Substitutions in a minibinder against a Taylorella DUF1902 protein

The target is a DUF1902 domain-containing protein from Taylorella.

Target sequence: MLGYRIGLPFWKSFAKLGIPLSLRIIIKHDEEANVYYATSPDLKSLIVESDTIENLLKEIELVIEDLLEVFIAKAHTIANPKIMFPSKSISI

Starting binder sequence: NNRNEPRPRLTKEEHKALSKLIERLEKIFGPGNVVVELDIMKAGGAIKELKIIMFYYGKEGPEEFERIVREFFEKHPELEYEIRIN

Folding the sequences together gives this model.
Amino acid sequence: MLGYRIGLPFWKSFAKLGIPLSLRIIIKHDEEANVYYATSPDLKSLIVESDTIENLLKEIELVIEDLLEVFIAKAHTIANPKIMFPSKSISI
Amino acid sequence: NNRNEPRPRLTKEEHKALSKLIERLEKIFGPGNVVVELDIMKAGGAIKELKIIMFYYGKEGPEEFERIVREFFEKHPELEYEIRIN
Repeated sequence: MLGYRIGLPFWKSFAKLGIPLSLRIIIKHDEEANVYYATSPDLKSLIVESDTIENLLKEIELVIEDLLEVFIAKAHTIANPKIMFPSKSISI
Repeated sequence: NNRNEPRPRLTKEEHKALSKLIERLEKIFGPGNVVVELDIMKAGGAIKELKIIMFYYGKEGPEEFERIVREFFEKHPELEYEIRIN
């Protein structure tokens, strides 16, 4: 895999230059709650949960697309990444 | 809409199949002994590569784990994978 890892220094700048990026997603099973969840060692704000692995995989792809769209939009004159943040920090 | 353009995303069928694989492995080898890592490379606004890494942390039957995983990915040659035994 030849992508620059998300979370390394200057990864957002490299993304703006069109350099390929990489991201690791770890999927685990919470046996007690009977849910599957995904986190990323490269991007600590990424947390996704679902009752099924199938839905989890779908949500992972959507979250990755949304996350990267926000970072790209911040490179433009679009000043407002607003709506993409309401859920990022509330997993207690 | 760009049906002729290759996409590195999992199809709906691949999502379902991978989900069933993971559930099967957990039933056979025990919850907590199976971990899945997705390594995603994205360029030009699209996911260009996806690699699936299957981790086994169990004490028993790593050869059986490997065989089941290899048989699955033989049916999905477009998916890049790796197996890691703890």

All structures and binding effects here come from computation, not measurement.

Introduce R9->Q, S19->E and M41->E together into the binder and what you get is a predicted decline in binding. In the starting design, loop residue R9 forms a salt bridge with target E65, S19 in the first helix rests against target I53 and E54, and M41 in the first strand touches target M1, L2, G3 and P20. The variant cannot be placed reliably on the target, and the three effects cannot be separated. The start remains the best design so far.

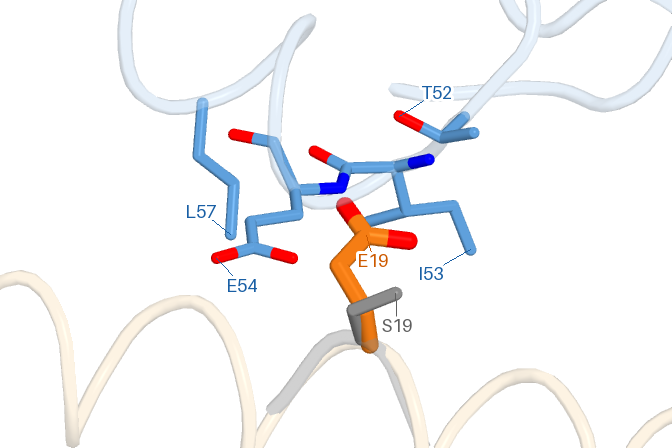
S19->E overlaid on the earlier pose near target T52, I53, E54 and L57, with the old side chain gray, the new one orange and target residues blue. In every panel, a dashed line is a polar contact in that particular model; a bond that most other predictions lack is treated as absent in the text.

Against the best design so far, S19->A likely loses on predicted binding and is set aside. The serine hydrogen-bonds to the backbone of target E54, while the alanine variant has no dependable pose. The hydroxyl may help seat this part of the binder against the target helix.

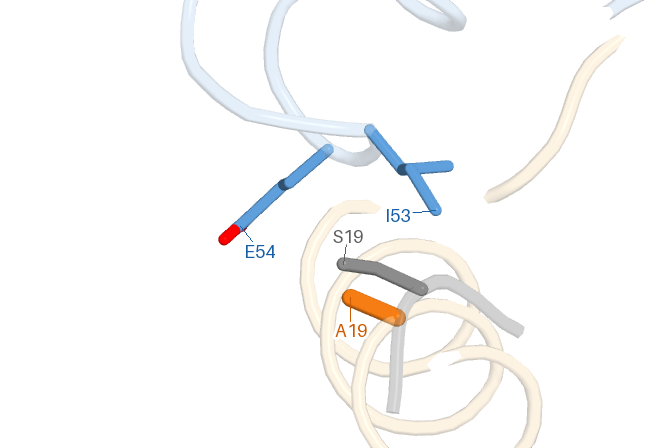
S19->A overlaid on the earlier pose, beside target I53 and E54.

E37->T is expected to leave the binder holding the target less tightly. Binder E37 lies across R24 and I26 on a target strand. Threonine generally suits strands, but it lacks the negative charge that may complement the arginine. With no trustworthy model of the new complex, that is only an inference. E37 stays.

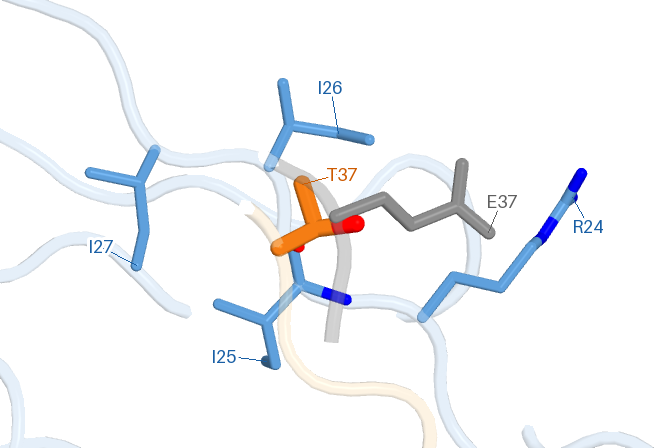
E37->T overlaid on the earlier pose, with target R24, I25, I26 and I27.

Predicted affinity following D39->L decreases relative to the best design so far. Binder D39 only grazes target M1, L23 and R24, and the leucine variant's placement is uncertain, so the contacts do not explain the loss. The substitution is dropped.

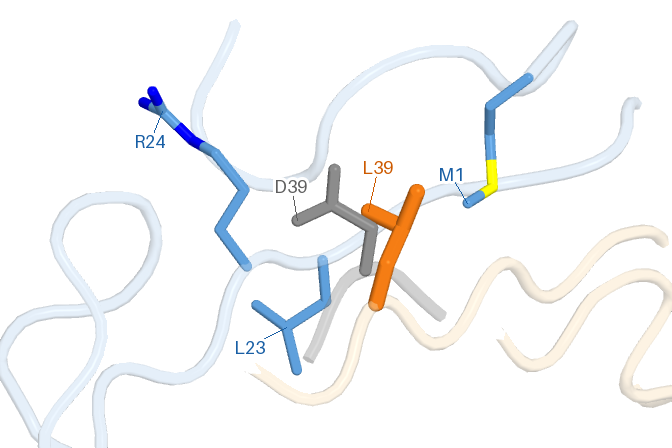
D39->L overlaid on the earlier pose, near target M1, L23 and R24.

The E37->D variant is predicted to keep about the affinity of the best design so far. The shorter side chain gives up target R24 and I26 and finds no lasting partner. Aspartate retains the charge that threonine removes, but the binder also sits differently on the target, so the tie says little about the original contact. The starting design is retained.

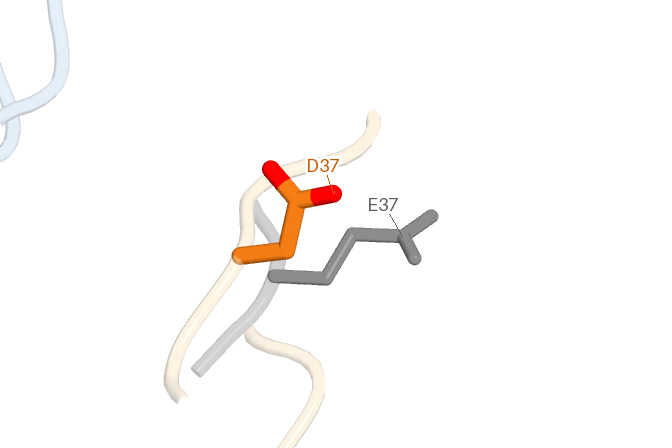
E37->D with the old binder overlaid on the new pose and no target residue near enough to draw.

Introduce I40->Y and the result is a decline in computed binding. The backbone of binder I40 hydrogen-bonds to that of target L23, part of the pairing between the two proteins' strands. Tyrosine could in principle make the same bond, and there is no reliable pose to show what changes. I40 stays.

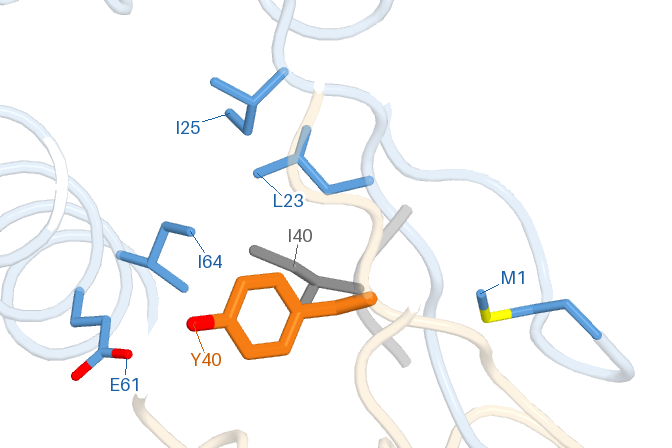
I40->Y overlaid on the earlier pose, among target M1, L23, I25, E61 and I64.

Against the best design so far, H15->I likely wins on predicted binding, and by a wide margin. In the binder's first helix, histidine lies against target L57 and K58 and hydrogen-bonds to target E61. Isoleucine gives up that bond, keeps the other contacts and adds target E54. Elsewhere, binder I40 and I47 now reach target I64, and binder P31 meets target H29. A nonpolar side chain seems to fit better against the leucine and the carbon stems of its charged neighbours. This variant becomes the best design so far.

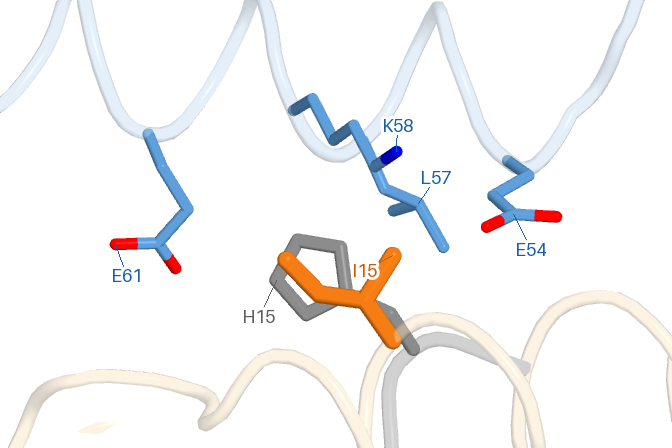
H15->I, with target E54, L57, K58 and E61.

K42->F probably leaves the modelled binder gripping the target far more tightly. In the binder's first strand, lysine touches target L68 and hydrogen-bonds to the backbone of target I64 and L67. Phenylalanine loses those bonds but nestles among target I6, L21, L23, I64 and L68, preserving the backbone pairing with L21. Binder I47 also gains contact with target L68. The likely reason is that this hydrophobic pocket between strand and helix suits a nonpolar group better than a charge. K42->F is carried forward alongside H15->I.

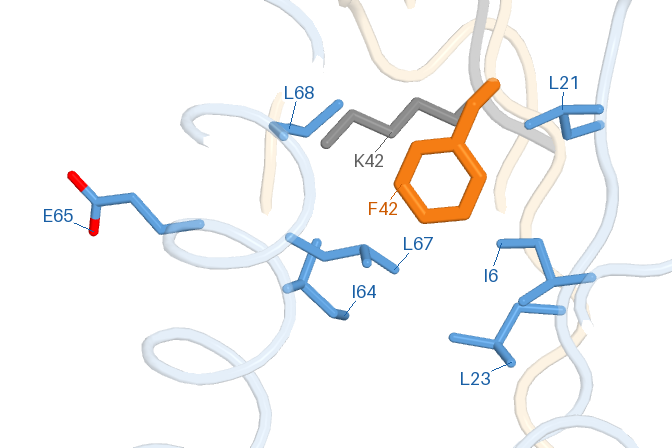
K42->F, among target I6, L21, L23, I64, E65, L67 and L68.

Computed affinity following I15->V is roughly maintained. Valine, one carbon smaller, still touches target E54 and L57 but no longer reaches K58. This suggests that a branched nonpolar side chain at this spot matters more than the extra reach. The best design so far keeps I15.

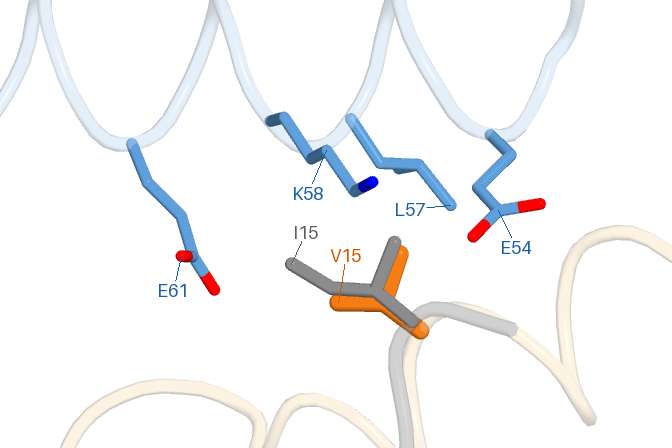
I15->V, with target E54, L57, K58 and E61.

The V36->N variant is expected to hold about the same affinity as the best design so far. In the binder's first strand, valine both leans on target I27 and pairs with its backbone. Asparagine retains only the backbone hydrogen bond, so the side-chain contact appears dispensable. The substitution is not adopted.

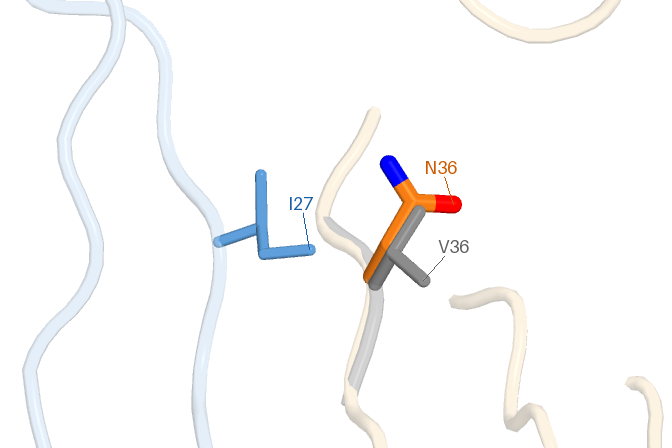
V36->N, beside target I27.

Introduce I40->W and what you get is no real shift in predicted binding. Tryptophan preserves the backbone bond to target L23 and the contact with target I64, and adds target I25. Meanwhile, binder E26, V35 and V36 lose their packing against target Y36, K28 and I27, respectively, so gains and losses may cancel. Size alone seems a poor explanation for the earlier tyrosine result, although that variant lacks I15 and F42. I40 is kept.

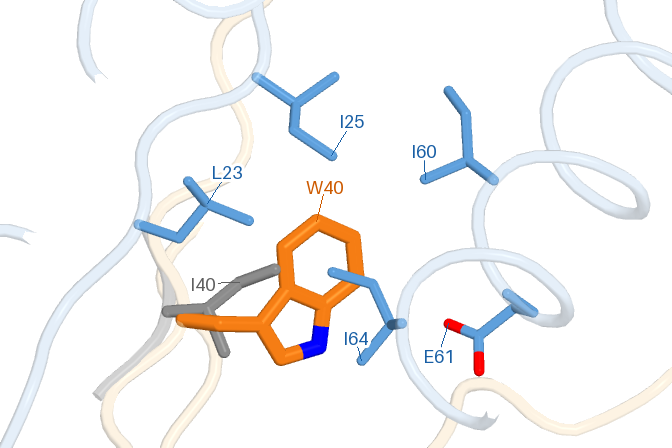
I40->W, among target L23, I25, I60, E61 and I64.

Against the best design so far, E49->N likely ties on predicted binding. E49, in the binder's second strand, only brushes target M1, and asparagine makes no persistent contact. Binder I40 picks up target I25 without evident benefit. The tie fits a position at the fringe of the interface, and E49 stays.

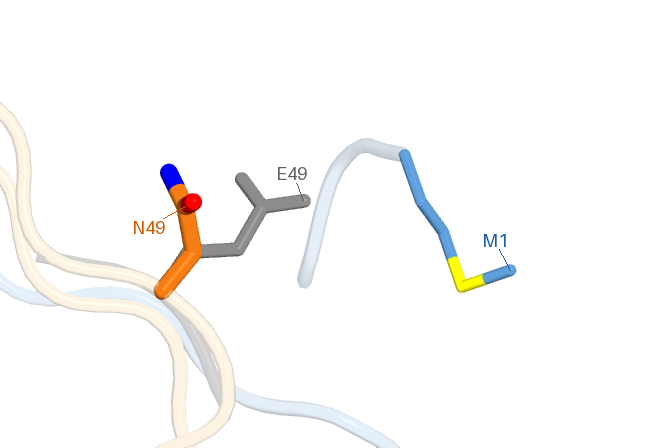
E49->N, near target M1.

F42->I probably leaves the modelled binder holding the target about as tightly. Isoleucine keeps the backbone bond to target L21 and the contact with target L68, and it reaches target F71, but it gives up the ring's packing against target I6, L21, L23 and I64. Taken with the lysine result, this points to hydrophobic character as more important here than an aromatic ring. The best design so far keeps F42.

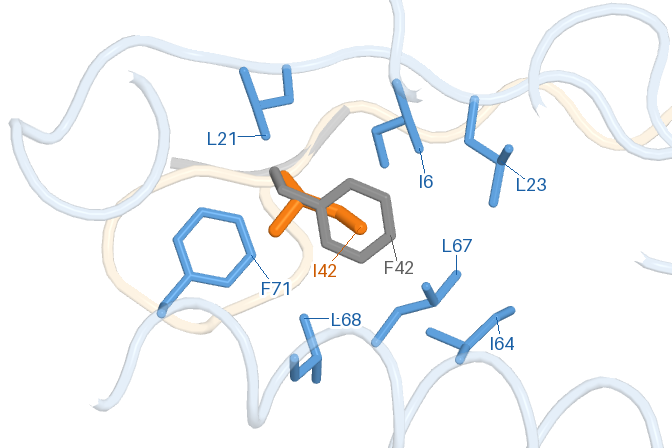
F42->I, among target I6, L21, L23, I64, L67, L68 and F71.

Predicted affinity following S19->F decreases sharply. Serine fits against both I53 and E54 of the target, whereas phenylalanine touches only I53. The loss spreads along the helix: binder I15 parts from target E54 and K58, and binder K16 from target E54. The ring plausibly wedges the two helices apart where they need to sit close. S19 is retained.

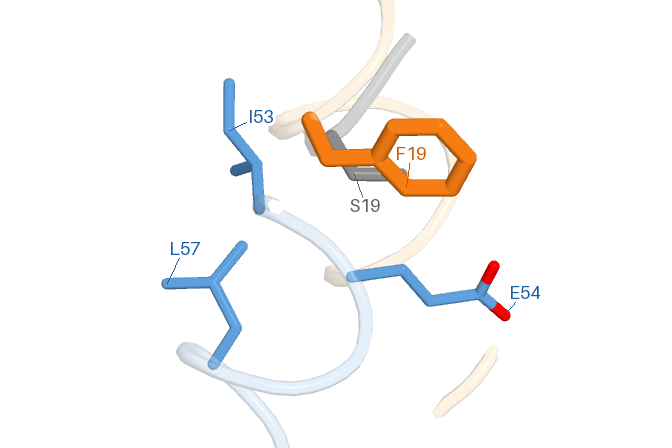
S19->F, with target I53, E54 and L57.

The variant combining S19->N, E26->A and E37->M is predicted to lose affinity. N19 stays against target I53 and E54 and hydrogen-bonds to their backbones. M37 lies on target R24 and I26, which E37 only skims in the best design so far. In the first helix, however, A26 forfeits glutamate's hydrogen bonds to target H29 and Y36 and hardly reaches Y36 at all. Binder I15, P31 and V36 also lose packing against target K58, E31 and I27, respectively. The missing E26 bonds may outweigh the new contacts, or asparagine may crowd position 19, but no substitution is isolated. None is carried forward.

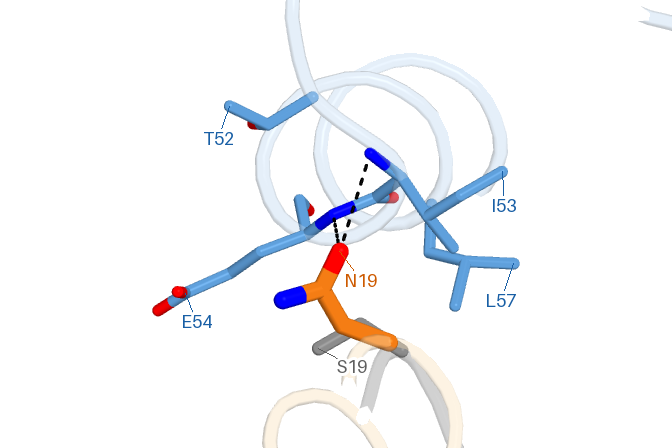
S19->N, with target T52, I53, E54 and L57.

Introduce R9->L, M41->I and K48->D together and the result is an improvement in predicted binding. Binder R9, which forms salt bridges with target E61 and E65, gives way to a leucine that hydrogen-bonds to E61 through its own backbone. Position 41 keeps target M1 and trades target P20 for S22. Position 48, in the second strand, has no stable target contact as either lysine or aspartate. Isoleucine's preference for strands might steady the paired edge, but the gain can be assigned only to the set. All three are kept.

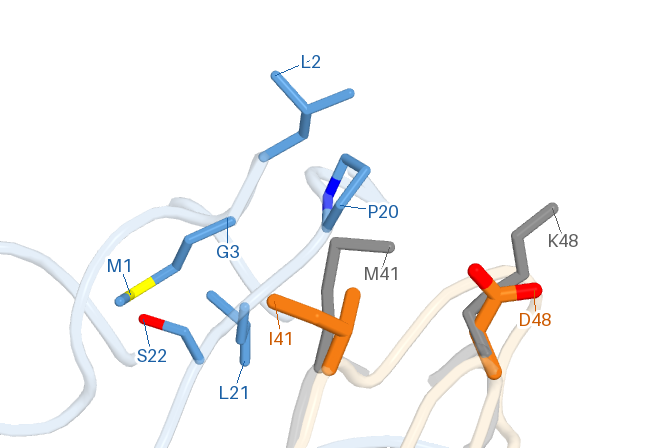
M41->I and K48->D, with target M1, L2, G3, P20, L21 and S22.

This variant is the best design overall. It carries R9->L, H15->I, M41->I, K42->F and K48->D, is predicted to bind far better than the start, and has a confidently modelled interface.

Final sequence: NNRNEPRPLLTKEEIKALSKLIERLEKIFGPGNVVVELDIIFAGGAIDELKIIMFYYGKEGPEEFERIVREFFEKHPELEYEIRIN

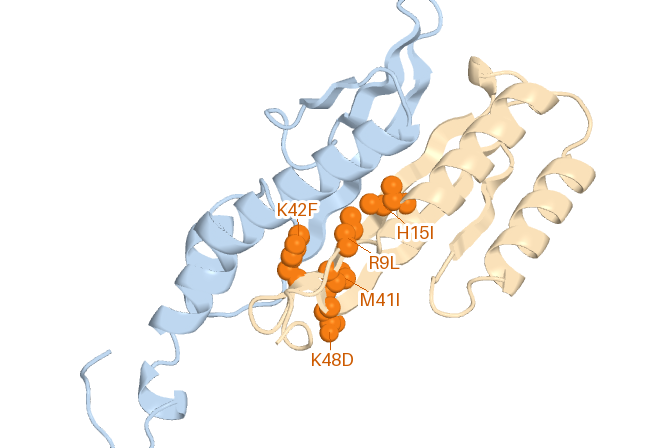
The whole final complex, with the target pale blue, the binder pale orange and the side chains that differ from the start as orange spheres.

For this target, the predictions favor a binder that pairs with its strand and covers the neighbouring helix with nonpolar side chains. The backbones of binder V36, L38, I40 and F42 bond to target I27, I25, L23 and L21. The largest predicted gains come from hydrophobic residues at binder positions 15 and 42, even at the cost of hydrogen bonds. Isoleucine or valine serves at 15, against target E54 and L57, and phenylalanine or isoleucine serves at 42, beside target L68. Binder L38, I40 and I47 extend that surface over target I60, I64 and L68.

The predictions also favor keeping some polar binder residues. Serine does best among those tried at 19, and aspartate does better than leucine at 39. An acidic residue is the safer choice at 37, and E26 is probably worth keeping for its bonds to target H29 and Y36, though it is never changed alone. Binder L9, I41 and D48 are supported only as a group, while positions 36 and 49 tolerate asparagine. The substitution most clearly disfavored is a bulky ring at 19, followed by alanine there, threonine at 37, leucine at 39 and, at least in the starting design, tyrosine at 40.